# Mutating a minibinder against a YchJ family protein

The target is a YchJ family metal-binding protein from Thermithiobacillus.

Target sequence: MNATADSPSALFRARFAAFKAGDTDFIWRTYSRGNAFYREYPNPADFRADYGAMLVKGVAVEEILEAREPARFAAARALLPDPDEPAEARGLLVYALVYQVGWHKEYHHELGLFLRQAGHWGFHSSVSTPTRRYRPGTPLKPVVFGGLRFGGAA

Starting binder: SLLELFDSVRKKFEKIRDPKKLSALEKAPRFQFLDKIRIKIESVNISEELRERIKSTLKKVFEAFSNGDKEKLNYYFDKLREEIKEA

Computed backbone of the complex, before any changes:
Amino acid sequence: MNATADSPSALFRARFAAFKAGDTDFIWRTYSRGNAFYREYPNPADFRADYGAMLVKGVAVEEILEAREPARFAAARALLPDPDEPAEARGLLVYALVYQVGWHKEYHHELGLFLRQAGHWGFHSSVSTPTRRYRPGTPLKPVVFGGLRFGGAA
Amino acid sequence: SLLELFDSVRKKFEKIRDPKKLSALEKAPRFQFLDKIRIKIESVNISEELRERIKSTLKKVFEAFSNGDKEKLNYYFDKLREEIKEA
């Protein structure tokens, strides 16, 4: 499958569906060019062999596109450690997620960088912070990354 | 064997240079590998005392990885391996 998402939010939703379904080929294809992920999994067959479907839920909280909000993008982008990678377009997404594997449950807010390269959005990098438990169906509270506030009521 | 499974699982963590830099969903496959050890422990023929010690140490491996604490991760992997060798 070679579905092209139209935005970081659309790619986020498609990748979460793929994680839930175990569609490892889609996950593998949708990292950004030059992503460190490809040093670990240069062969998608190895990733397919290692990965299984999982219980995961996630929701996008806020999207910040460089072309629409360049000053806000720059301030939030500075919170990510990776240097800029060449891209046709850039976007940031704040999202919440929860997943469980056996005994273990992870709750996070993440600020993720998405790049459009060769006409396709890909996931590039993120910073993550543990959060109070995310419960689907409950309104999300504002999240803070590096002193910057995201989501919540205006 | 349990030891062979453990060694196979541990190899999946050797490629990680900085676990603090992994996104939450990049960690998920490693949690799935660790869970295979949890499942296997329940089927091996060992004393209940040893089983509970191994499970307790395995939980610490889960938590060390969740926190991105590479030093504790290596420490608890080493401790877990020694306990598995007693089985």

Every structure and outcome here reflects how a computational model sees the interface, and none comes from an experiment.

## Helix 2 and the Trp103 patch of the target

The first variant puts tyrosine in place of binder Gln32, and predicted affinity is about unchanged. The glutamine, on helix 2, hydrogen-bonds to the backbone of target Gly52 and Ala53. Tyrosine bonds to the backbone of Ala53 and Leu55 and rests against Met54, apparently an even trade. The starting design remains the parent.

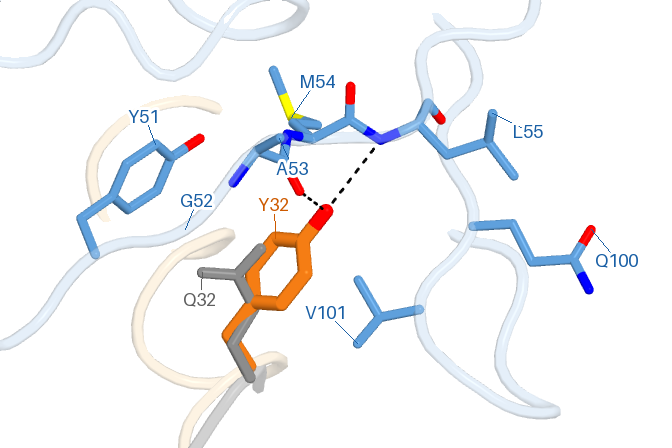
Tyrosine (orange) in place of binder Gln32 (gray), with target residues including Gly52, Ala53, Met54 and Leu55 in blue. The close-ups each come from a single predicted structure, whose polar contacts are dashed; the description keeps to bonds found in a majority of the models.

With isoleucine in place of binder Pro29, valine in place of Leu58 and glutamate in place of Lys59, predicted affinity again holds level. Position 29 exchanges target Tyr51 for Phe47, while both helix 3 positions let go of target Trp103. Those contacts may be dispensable, or the isoleucine may offset their loss. The parent is kept.

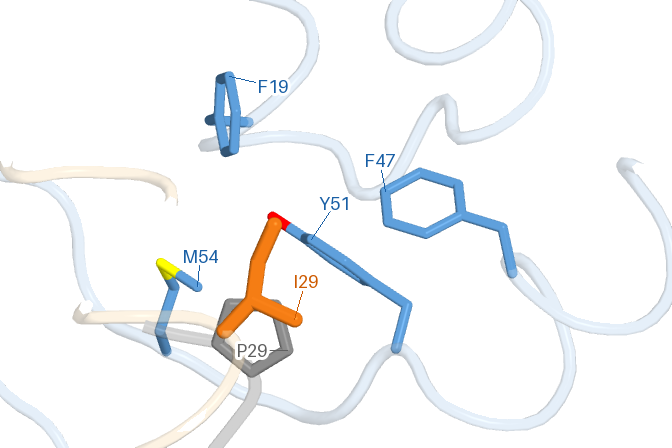
Isoleucine in place of binder Pro29, beside target Phe19, Phe47, Tyr51 and Met54.

Arginine in place of binder Ser23, tyrosine in place of Phe31 and tryptophan in place of Lys59 are together expected to hurt badly. In the parent, Phe31 lies against target Tyr99, Val101, His104 and Glu106. The variant cannot be placed reliably on the target, so there are no new contacts to explain the loss.

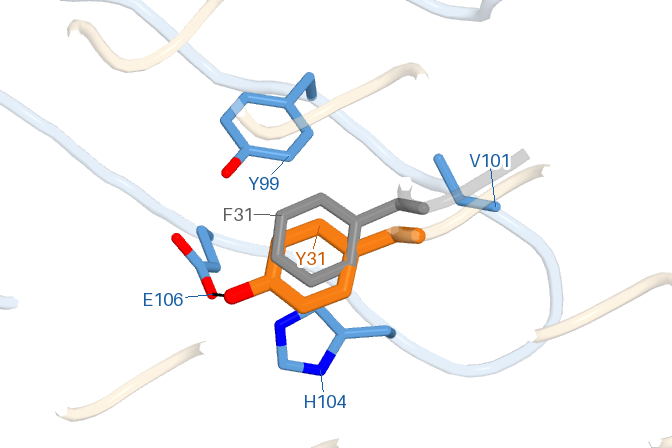
Tyrosine in place of binder Phe31, with target Tyr99, Val101, His104 and Glu106.

Valine in place of binder Arg38 makes little difference to predicted affinity. The shorter side chain still touches target Trp103, suggesting that this contact needs no positive charge. Elsewhere, binder Arg17 gains a salt bridge to target Glu40, and binder Leu58 leaves Trp103. The mutation is not retained.

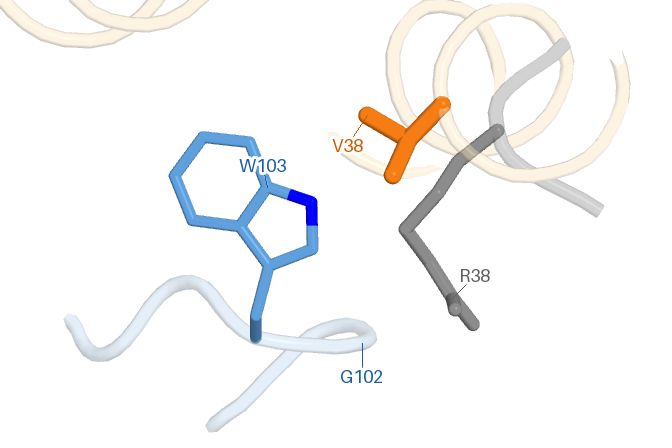
Valine in place of binder Arg38, near target Gly102 and Trp103.

The next variant has tryptophan in place of binder Ser23, tyrosine in place of Arg38 and phenylalanine in place of Lys59. Predicted affinity decreases. The loop serine hardly reaches the target, whereas tryptophan meets its Phe12, Arg15, Phe19 and Phe123 and hydrogen-bonds to Tyr95 and Glu110. The other new rings keep contact with target Trp103. However, binder Asp35 and Leu58 lose contacts, and binder Glu26 comes close to the like-charged target Glu40. These costs may outweigh the added packing.

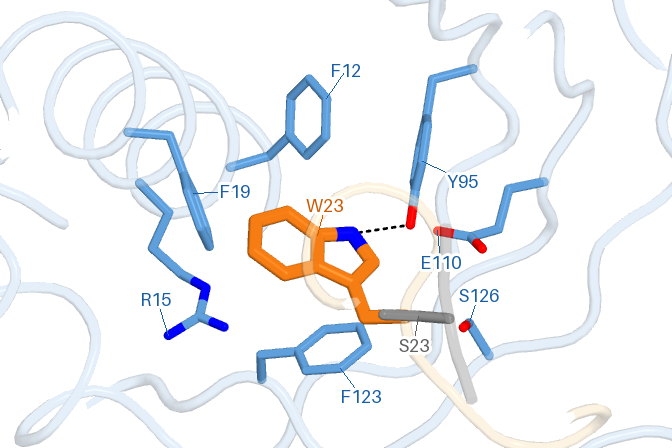
Tryptophan in place of binder Ser23, among target Phe12, Arg15, Phe19, Tyr95, Glu110 and Phe123.

## The target's Asp50 to Met54 stretch and nearby strands

Leucine in place of binder Phe33 is expected to help, and this variant becomes the parent. Both side chains rest against target Asp50, so the contacts do not explain the gain.

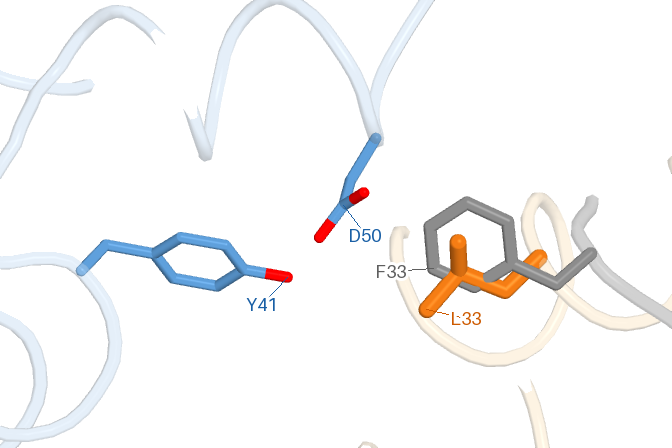
Leucine in place of binder Phe33, with target Tyr41 and Asp50.

With histidine in place of binder Ser23, glutamine in place of Phe31 and arginine in place of Gln32, predicted affinity decreases sharply. Position 23 moves its hydrogen bond from target Ser126 to Glu110. Gln31 bonds to target Tyr99 but gives up His104 and Glu106, and Arg32 loses target Tyr51, Val101 and the backbone bond to Gly52. Binder Leu33 and Asp35 also lose contacts. New polar bonds seem a poor substitute for the lost packing, though no single mutation can be blamed.

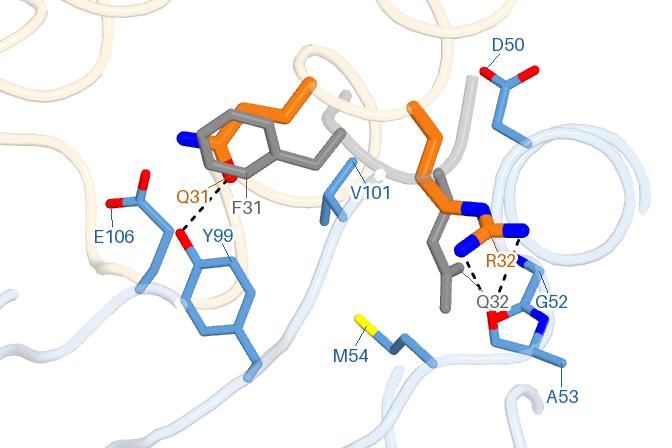
Arginine in place of binder Gln32 and glutamine in place of Phe31, near target Gly52, Ala53, Tyr99 and Val101.

Another variant combines aspartate in place of binder Glu26, methionine in place of Pro29 and tyrosine in place of Gln32. Predicted affinity increases, and all three are carried forward. Asp26 hydrogen-bonds to target Tyr31, where glutamate had no lasting contact. Met29 keeps the proline's partners, target Phe47 and Tyr51, and adds Phe19 and Met54; a long, flexible, nonpolar side chain plausibly suits this aromatic patch.

Binder Tyr32 lies against target Tyr51, Ala53 and Met54, without the glutamine's backbone bonds. Nearby, hydrogen bonds form from the backbone of binder Ala28 to target Tyr99, and from binder Lys36 to the backbone of target Asp50. Tyr32 alone was neutral in the starting design, which hints that the gain involves the other mutations or their combination.

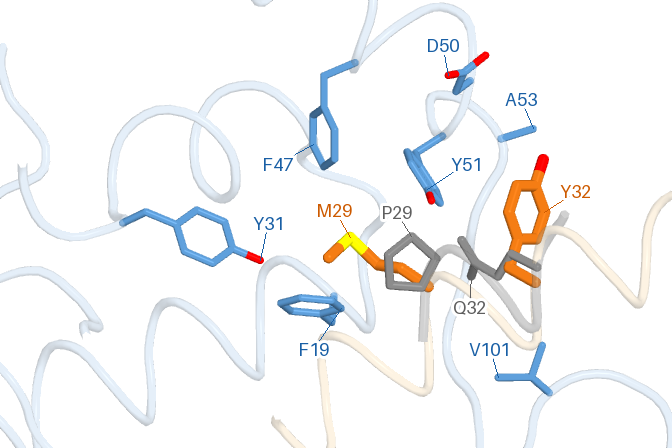
Tyrosine in place of binder Gln32 and methionine in place of Pro29, with target Phe19, Phe47, Tyr51 and Ala53.

## Helix 3 and the edges of the interface

Methionine in place of binder Ile54 leaves predicted affinity essentially where it was. Neither residue engages the target consistently from this helix 3 position, and the parent stays.

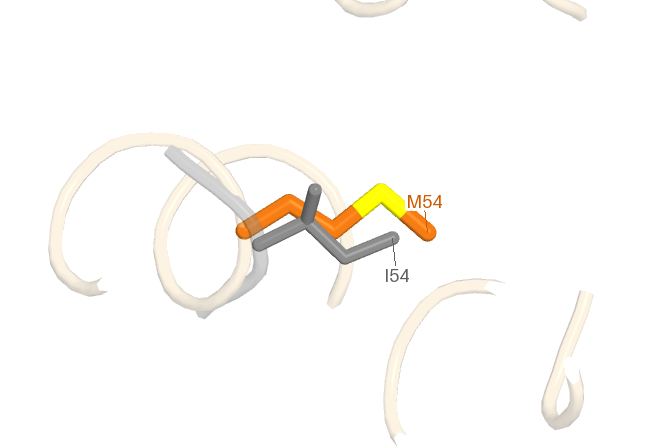
Methionine in place of binder Ile54, with no target residue close enough to show.

Tyrosine in place of binder Lys21, lysine in place of Phe31 and methionine in place of Phe62 are expected to hurt. Tyr21 reaches target Pro81, and Lys31 forms a salt bridge with target Glu106 but loses Tyr99 and His104. Met62 abandons target Trp103 and His104, and binder Ala28 loses its bond to Tyr99. The two phenylalanine rings probably cover this surface better than their flexible replacements.

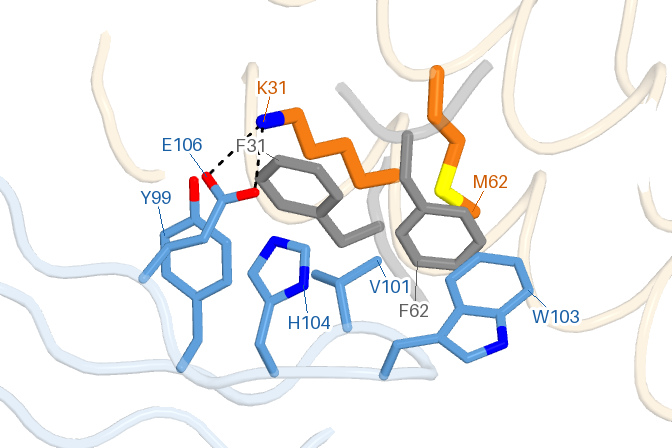
Lysine in place of binder Phe31 and methionine in place of Phe62, beside target Tyr99, Trp103, His104 and Glu106.

With asparagine in place of binder Phe6, tyrosine in place of Arg30 and aspartate in place of Gly68, predicted affinity increases, making this variant the parent. None of the new residues holds a contact with the target, and the salt bridge from Arg30 to target Glu40 disappears. Binder Lys21 now touches target Pro81, while binder Lys36 loses its bond to Asp50. These shifts offer no clear reason for the gain.

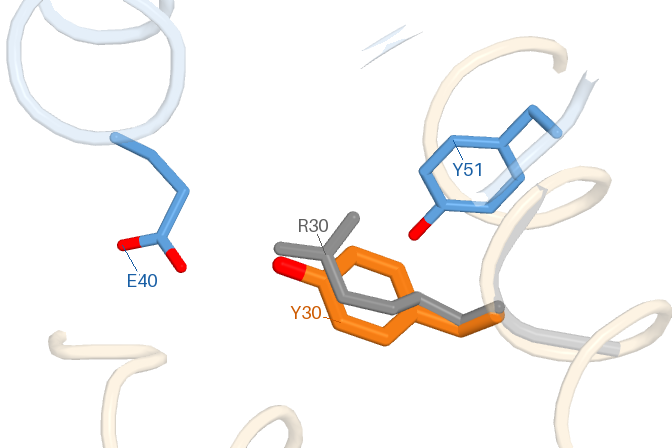
Tyrosine in place of binder Arg30, near target Glu40 and Tyr51.

## The target's aromatic surface around Phe19 and Phe123

Methionine in place of binder Leu25, tryptophan in place of Arg38 and leucine in place of Lys55 are expected to have little net effect. Met25 keeps target Phe16 and Phe19 and extends to Phe12 and Arg15. Trp38 stays on target Trp103, while Leu55 loses it. The wider reach of methionine brings no evident benefit in this combination, and the parent is unchanged.

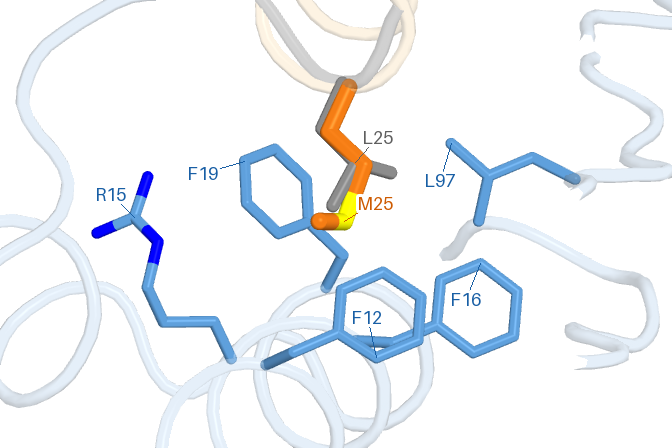
Methionine in place of binder Leu25, among target Phe12, Arg15, Phe16 and Phe19.

The next variant has asparagine in place of binder Met29, glutamate in place of Asp35 and glycine in place of Phe62. Predicted affinity decreases greatly. Of the methionine's partners, Asn29 keeps only target Tyr51, and binder Tyr32 slips off target Ala53 and Met54. Gly62 loses target Trp103 and only grazes His104, while position 35 stays marginal. Lost nonpolar packing is the likely cause, and glycine may also weaken helix 3.

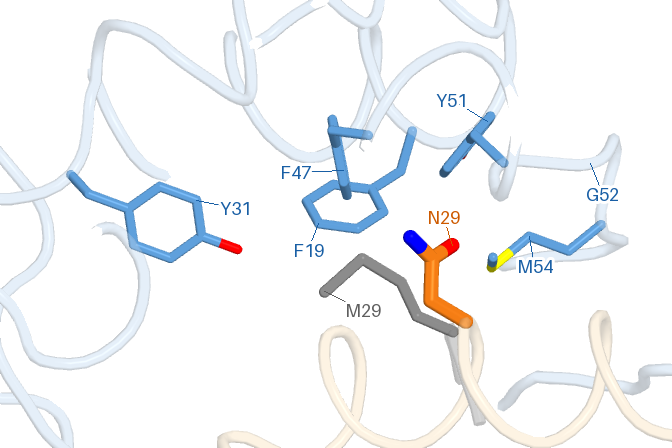
Asparagine in place of binder Met29, with target Phe19, Phe47, Tyr51 and Met54.

Leucine in place of binder Ser23, histidine in place of Leu33 and arginine in place of Lys36 are expected to hurt severely. Leu23 adds target Tyr31 to the serine's contact with Phe123, His33 moves from target Tyr51 to Asp50, and Arg36 finds no stable partner. Meanwhile, binder Met29 loses target Phe19 and Met54, and binder Ala28 loses its bond to Tyr99. The mutations may push helix 2 out of its favored seat.

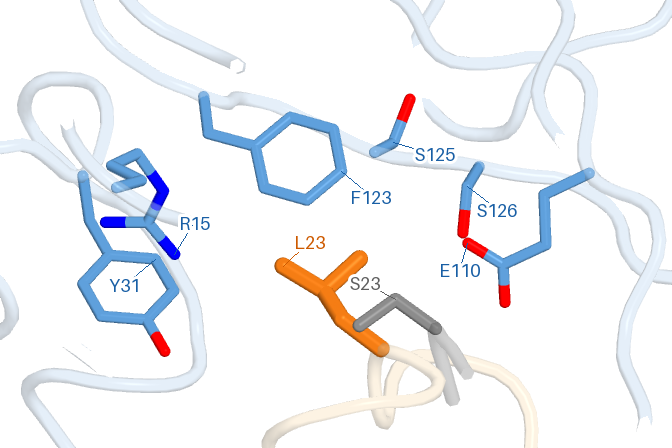
Leucine in place of binder Ser23, near target Tyr31, Glu110, Phe123 and Ser126.

With arginine in place of binder Ser23, glutamate in place of Leu25 and phenylalanine in place of Lys27, predicted affinity decreases steeply. Arg23 adds contact with target Tyr31, and Phe27 leans on target His108. Glu25 forms a salt bridge with target Arg15 and bonds to Tyr31, but leaves Phe16. The hydrogen bonds from binder Ala24 to target Tyr99 and from binder Asp26 to target Tyr31 are lost. Placing a charge among aromatic rings may cost more than the salt bridge returns.

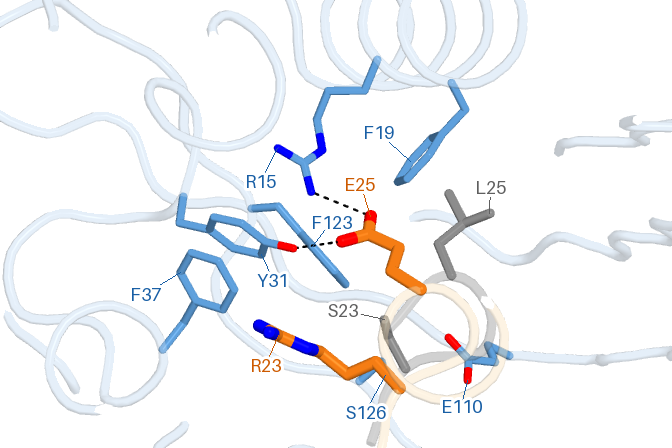
Arginine in place of binder Ser23 and glutamate in place of Leu25, with target Arg15, Phe19, Tyr31 and Phe123.

## The whole interface

The best design carries Asn6, Asp26, Met29, Tyr30, Tyr32, Leu33 and Asp68. Its predicted affinity is far above that of the start, and its interface is modelled with confidence.

Final binder: SLLELNDSVRKKFEKIRDPKKLSALDKAMYFYLLDKIRIKIESVNISEELRERIKSTLKKVFEAFSNDDKEKLNYYFDKLREEIKEA

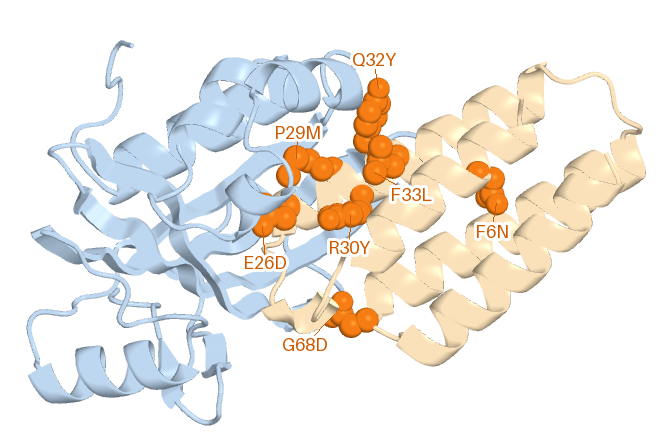
The final complex, with the target in pale blue, the binder in pale orange and the mutated side chains as orange spheres.

The predictions favor a binder whose helix 2 lays nonpolar side chains across the target's aromatic surface. Binder Leu25 covers target Phe16 and Phe19, while a long, flexible Met29 spans Phe19, Phe47, Tyr51 and Met54. Binder Tyr32 and Leu33 meet target Tyr51, and Leu33 is the only mutation predicted to help on its own. The small binder residues Ala24 and Ala28 make backbone hydrogen bonds to target Tyr99, and binder Asp26 bonds to target Tyr31.

Phenylalanine appears preferred at binder positions 31 and 62, over the target's Val101 to Glu106 segment, whereas binder positions 38, 55, 58 and 59 tolerate some change. The predictions argue against enlarging binder Ser23, putting polar or charged residues at 25, 29 or 31, or removing the ring at 62, although each warning rests on variants with several mutations. Added contacts and salt bridges are not expected to help when they come at the expense of helix 2's packing and backbone bonds.